A binder for this site on the HigA family addiction module antidote protein from Sulfurovum had to cover an exposed patch of aromatic and aliphatic side chains while accommodating the charged and polar groups around it. Both the structures and the binding outcomes described here came from computational prediction, not from measurement.

Target sequence: MNKIEPIHAGEILLEEFMQPFKISQNALAKSLNVSPRRINEIVNRKRAITADTALRLSNFFGNSAEFWMNLQNKYELEMARDKLSKGIDKEVKLYPALLDGIYTQQLNY

Starting binder: MTLEELIEEIRESLGESKVTPEFILKRSADPEDSDEVVKLVQALTEVRREVREAREEDDDDDDD

This is the structural model for those sequences.
Amino acid sequence: MNKIEPIHAGEILLEEFMQPFKISQNALAKSLNVSPRRINEIVNRKRAITADTALRLSNFFGNSAEFWMNLQNKYELEMARDKLSKGIDKEVKLYPALLDGIYTQQLNY
Amino acid sequence: MTLEELIEEIRESLGESKVTPEFILKRSADPEDSDEVVKLVQALTEVRREVREAREEDDDDDDD
């Protein structure tokens, strides 16, 4: 219950960059030389910020591409950790070669 | 720790008297500050989400 729903990087783009600086989706798409659909899908959490988009955002805003990639990575990891806490660790076993006489830390090998 | 406390800790850690869009833009340019700035903007957006959700209990559904 202390878990906060993950924040998609596109929501950050909209809330903390586009809105405060009065940048519309269409204007941003033109500035980045990408389709307006790409921007719309990103801000509506339907499309990830890829490395290509992160580099374009970096050139436009002057911040690092790493900033944008870190936002997306944190979102994706938090979404995936929700699934892992629901049993993904039971579906994926430790690589068998690591059990092959090294030690058994989690699995009946 | 509340979102407001987290925001204040990060603001102090980054050495700013207040959080502005210009500050976020400036500090997000430094890869060494990236993790802290990421935490900051996530907390800020989450506060905005919480305020919006609280107002939706009084509002009808709209798409503004």

The 64-residue minibinder met the target with its second and third helices. Helix 2 lay against target Phe17, Phe21 and the loop holding Asn63 and Ser64. Helix 3 ran across target Phe67, Leu71 and Ile12 toward Glu11, Glu15 and Glu16. All mutations were made in the binder, each variant being built on the running best and compared with it.

Ser28Ile with Thr45Ile was predicted to be strongly deleterious, and no reliable pose emerged. In helix 2, Ser28 had hydrogen-bonded to target Asn63 and Ser64, while Thr45 in helix 3 had done so to target Glu16. Isoleucine replaced both hydroxyls with larger hydrocarbon groups, and either change could have been responsible.

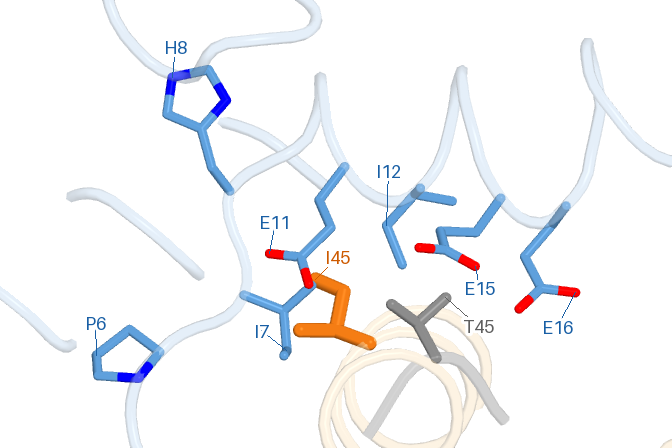
Thr45Ile laid onto the earlier pose near target Ile7, Glu11, Ile12, Glu15 and Glu16, with the old side chain gray, the new one orange and target residues blue. The close-ups each come from a single predicted structure, whose polar contacts are dashed; only those that persist from model to model count as bonds in the text.

Leu44Ser with Arg48Ala was expected to hurt. The complex could not be modelled with confidence. Leu44 had only grazed target Glu16, whereas Arg48 had formed a salt bridge with it, so losing a positive charge beside this acidic stretch was a plausible cause.

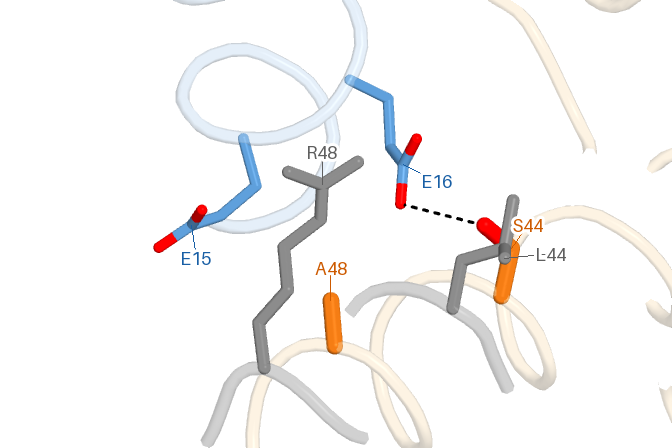
Arg48Ala and Leu44Ser near target Glu15 and Glu16.

Val38Ala with Val41Ala was predicted to stabilize the complex and became the running best. On helix 3, Ala38 kept the valine's contacts with target Phe67, Leu71 and Lys74, while Ala41 kept Phe67 but lost Ile12. Binder Glu22, Leu25 and Ser34 gained contacts. Alanine favors helices, and its small size may have let the binder settle more snugly.

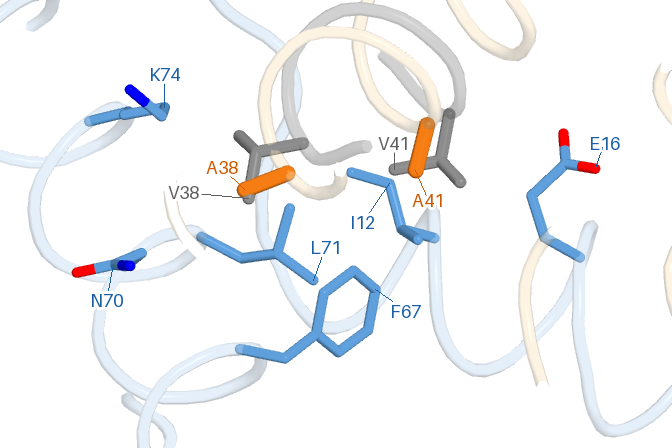
Val38Ala and Val41Ala facing target Ile12, Phe67, Leu71 and Lys74.

Predicted binding was weaker with Pro31Glu, Ser34Pro, Leu44Phe and Arg49Lys. Phe44 reached target Ile12, Phe17 and Phe67, but the pose shifted. Positions 31 and 34 left the interface, and binder Ser28 lost hydrogen bonds to target Asn63 and Ser64. Lys49 traded arginine's bonds to target Glu5 and Glu11 for a salt bridge with Glu78. The added hydrophobic contact apparently did not repay these losses.

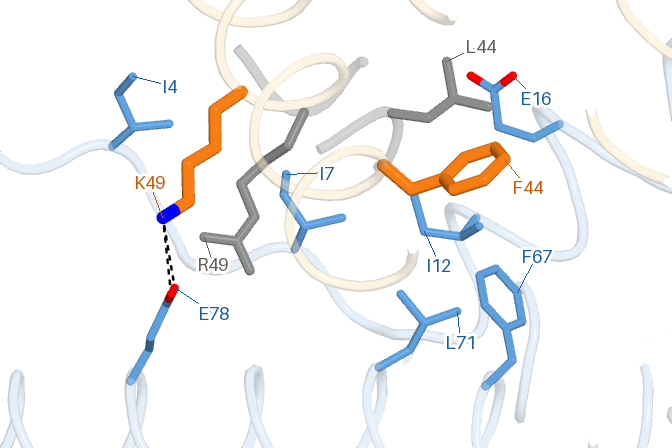
Arg49Lys and Leu44Phe, with the old binder laid onto the new pose, near target Ile4, Ile7, Ile12, Phe67 and Glu78.

Ala29Arg, Gln42Ile, Thr45Ala and Glu56Gly together were predicted to be beneficial, and all four were carried forward. Where glutamine had made only marginal contact, Ile42 packed against target Ile7, Leu71 and Lys74, a good match for a nonpolar side chain. Ala45 gave up threonine's hydrogen bond and touched only target Ile7, while binder Ala41 regained target Ile12. Arg29 rested on target Asn63, and loop position 56 stayed clear of the interface. No single mutation could be credited.

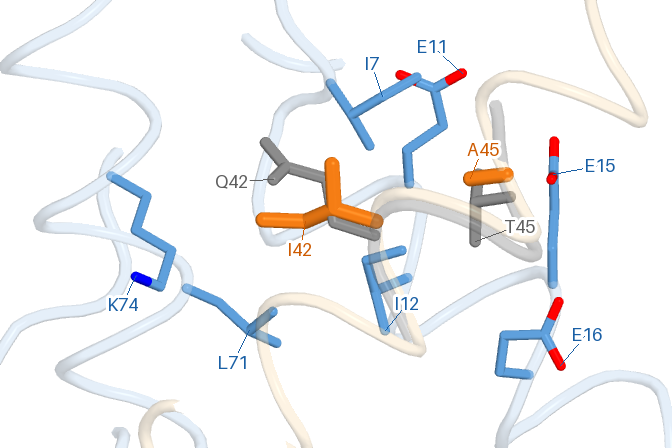
Thr45Ala and Gln42Ile near target Ile7, Ile12, Glu16, Leu71 and Lys74.

Leu25Phe with Asp35Leu was expected to hurt considerably. Phe25 kept leucine's contacts with target Phe17, Phe21 and Phe61 but lost Asn63, and binder Pro21 and Glu22 came off target Phe21, suggesting that the ring nudged helix 2 aside. Leu35 touched target Asn70 but could not replace aspartate's salt bridge to Lys74.

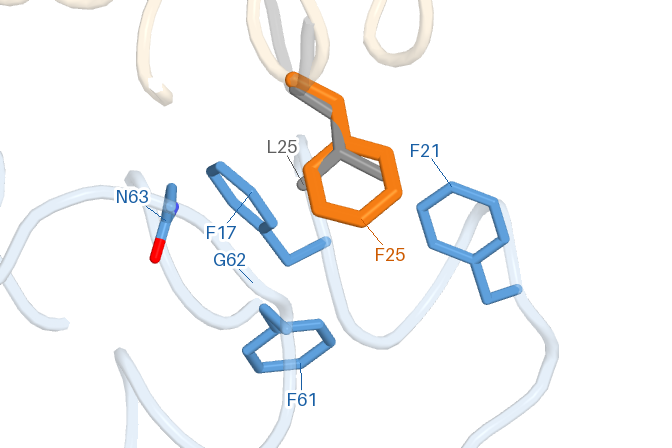
Leu25Phe among target Phe17, Phe21, Phe61 and Asn63.

Pro31Tyr and Ala45Trp were predicted to destabilize the complex severely, leaving no dependable pose. Pro31, at the start of helix 3, had sat against target Ser64 and Glu66, and Ala45 against target Ile7. Aromatic rings may have been too bulky for one or both spaces.

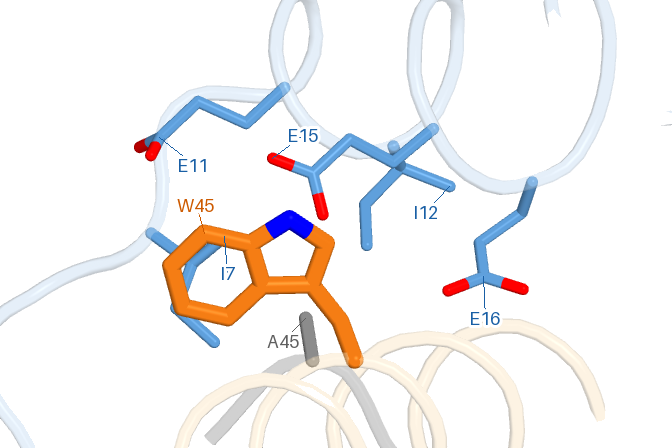
Ala45Trp near target Ile7, Glu11, Ile12, Glu15 and Glu16.

With Leu25Gln and Ile42Leu, predicted binding weakened. Gln25 hydrogen-bonded to the backbone of target Glu16 but lost Phe61 and Asn63. Leu42 kept isoleucine's partners and added target Ile12. The likelier cost was therefore the polar amide placed in an aromatic cluster.

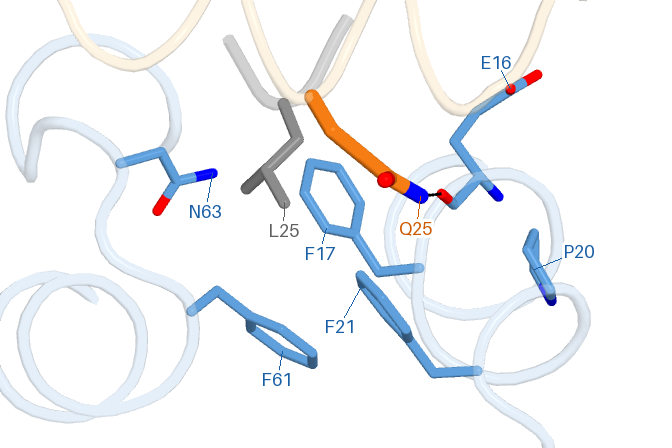
Leu25Gln near target Glu16, Phe17, Phe21 and Phe61.

Ser28Gln with Lys39Arg gave far weaker predicted binding and no trustworthy pose. Lys39 had scarcely reached target Lys74, and arginine kept its charge. Suspicion fell more on position 28, where glutamine, although polar, was probably too long for serine's close approach to the target loop.

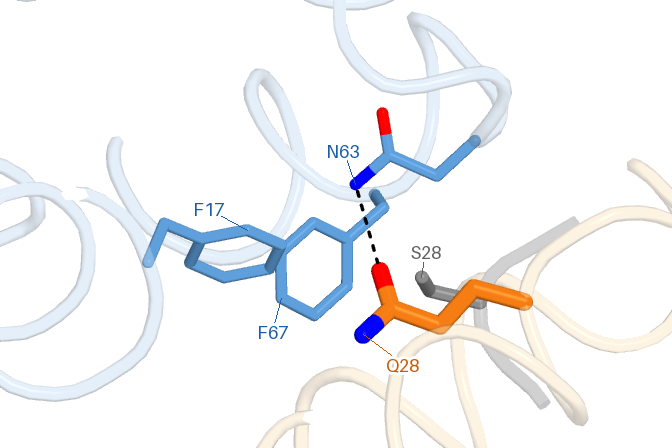
Ser28Gln beside target Phe17, Asn63 and Phe67.

Arg29Leu with Ile42Glu was predicted to be highly deleterious, and the binder could not be placed reliably. Arg29 had lain against target Asn63. Glu42 would have put a carboxylate where isoleucine met target Ile7 and Leu71, and the cost of stripping water from that charge may have outweighed any attraction to target Lys74.

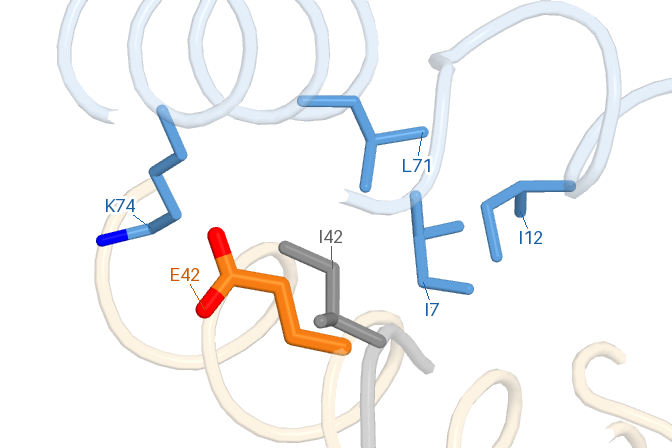
Ile42Glu laid onto the earlier pose near target Ile7, Ile12, Leu71 and Lys74.

Ser28Tyr and Arg49Lys were expected to hurt badly. Again the pose was uncertain. Tyrosine probably crowded the target loop at Asn63 and Ser64. Lysine kept the charge at position 49 but lacked the guanidinium group, which can donate several hydrogen bonds, and arginine had engaged both target Glu11 and the Glu5 backbone.

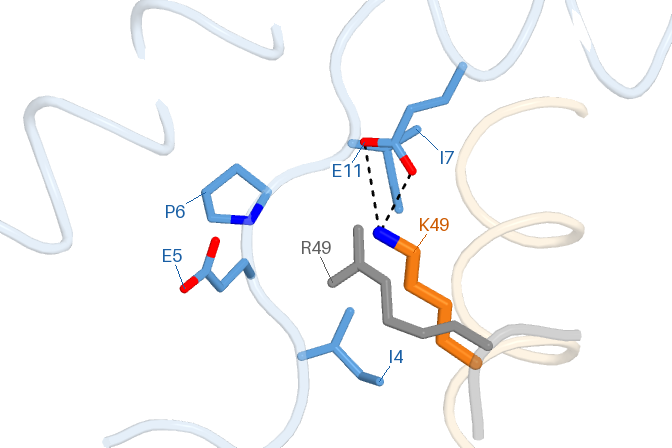
Arg49Lys near target Ile4, Glu5, Pro6, Ile7 and Glu11.

Leu25Phe paired with Ala45Met was predicted to destabilize the complex. Phe25 again lost target Asn63, and binder Pro21 and Glu22 again left target Phe21. Met45 added contacts with target Glu11, Ile12, Glu15 and Glu16, but the salt bridge from binder Arg48 to target Glu16 disappeared. Extra bulk at either position may have displaced useful neighbors.

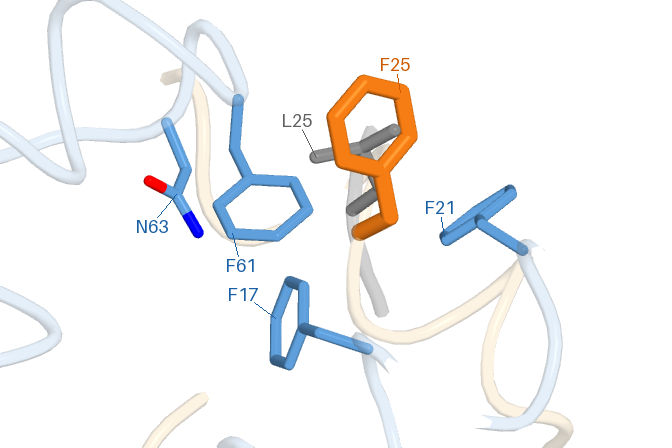
Leu25Phe against target Phe17, Phe21, Phe61 and Asn63.

Asp33Asn with Arg48Lys was expected to help, and this variant became the running best. Lys48 preserved the salt bridge to target Glu16, while position 33 made no lasting contact before or after. Binder Ile24 gained target Phe67, although binder Lys39 moved near the like charge of target Lys74. These small changes did not clearly explain the gain.

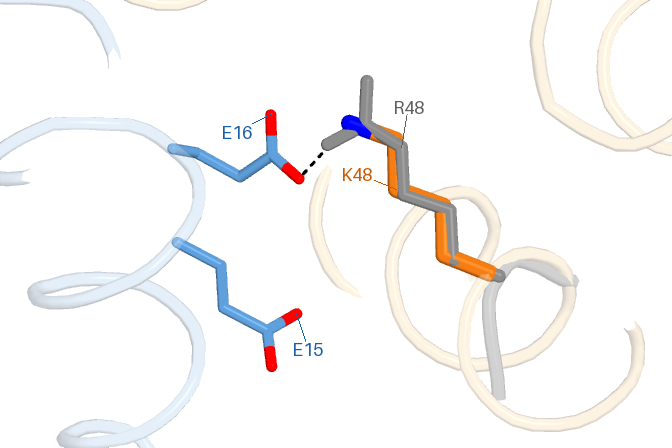
Arg48Lys near target Glu15 and Glu16.

Lys39Glu with Asp64Gln was predicted to be neutral and was not kept. Glu39 turned the repulsion with target Lys74 into a salt bridge, binder Pro31 lost target Glu66, and the binder's terminal residue stayed away from the interface. An ion pair at the rim, competing with water, may have been worth little.

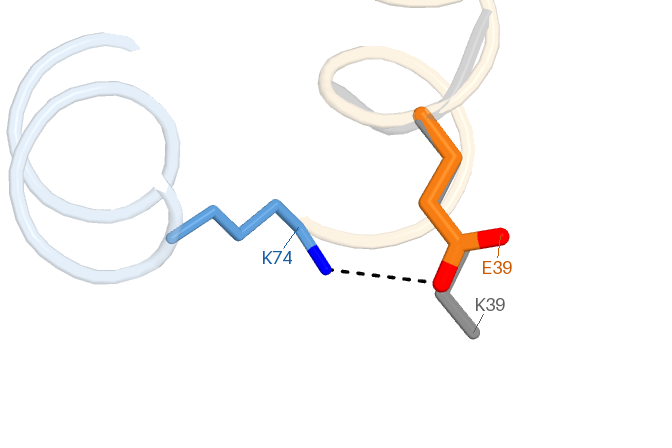
Lys39Glu beside target Lys74.

Ser13Gly and Glu16Gln left predicted binding essentially unchanged, so the running best stood. These binder positions, in helix 1 and the following loop, had no persistent target contact in either form. Binder Ile24 and Leu44 lost their contacts with target Phe67 and Glu16, respectively, at no evident cost.

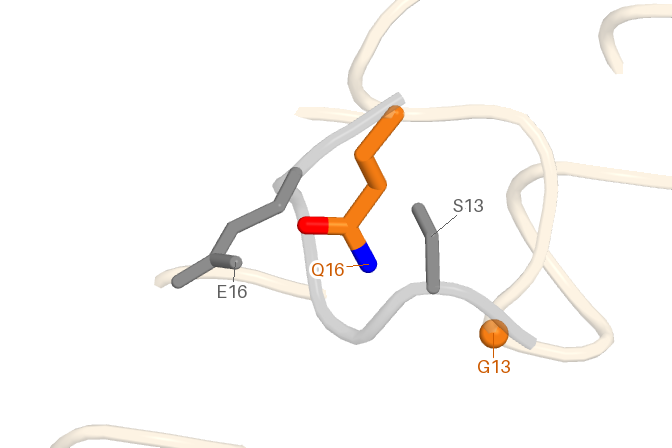
Ser13Gly and Glu16Gln, with no target residue close enough to be drawn.

The combination of Ser28Asp, Lys39Gln, Arg49Met and Arg52Ser was predicted to be strongly deleterious. Asp28 still hydrogen-bonded to target Asn63 and Ser64 but brought a charge against Phe67, and binder Pro31 lost its contacts. Gln39 left the interface. Met49 touched target Ile7 in place of arginine's bonds to Glu5 and Glu11, and Ser52 gave up a salt bridge to target Glu15. Removing two cations from this acidic region probably contributed.

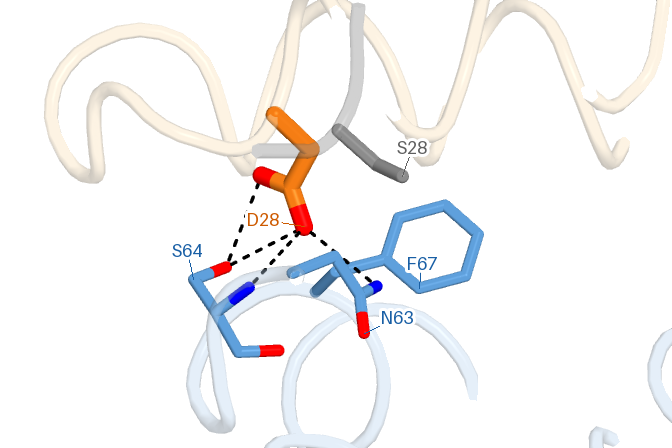
Ser28Asp beside target Asn63, Ser64 and Phe67.

The best design overall carried Ala29Arg, Asp33Asn, Val38Ala, Val41Ala, Gln42Ile, Thr45Ala, Arg48Lys and Glu56Gly. Its interface was modelled with confidence, and its predicted binding was far stronger than that of the starting design.

Final binder: MTLEELIEEIRESLGESKVTPEFILKRSRDPENSDEVAKLAIALAEVKREVREARGEDDDDDDD

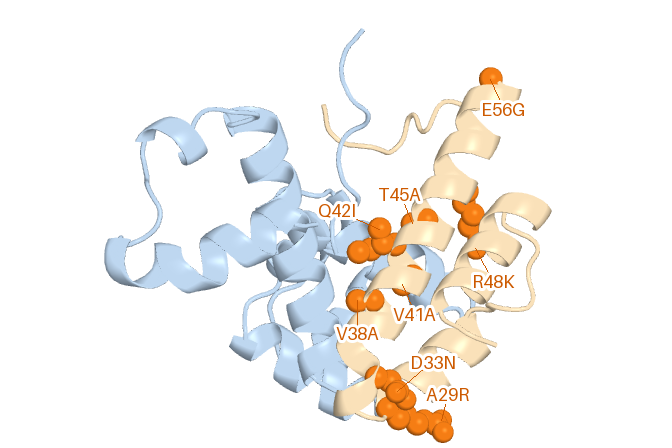
The whole final complex, with the target pale blue, the binder pale orange and side chains that differ from the start as orange spheres.

Because mutations always came in groups, the preferences at single positions remained inferences. On helix 2, the predictions favored Leu25 in the cluster of target Phe17, Phe21 and Phe61, and a small, uncharged Ser28 hydrogen-bonded to the target loop at Asn63 and Ser64. On helix 3, they favored alanines at 38, 41 and 45, with a nonpolar Ile42 against target Ile7 and Leu71. Around this core, they favored binder Asp35 opposite target Lys74, and binder Lys48, Arg49 and Arg52 opposite target Glu16, Glu11 and Glu15, respectively.

The predictions disfavored variants with larger residues at binder positions 28 or 45, phenylalanine or glutamine at 25, a negative charge at 42, or fewer cations facing the target's glutamates. They rewarded a close, uncrowded fit with complementary charges at its edge more than they rewarded added bulk.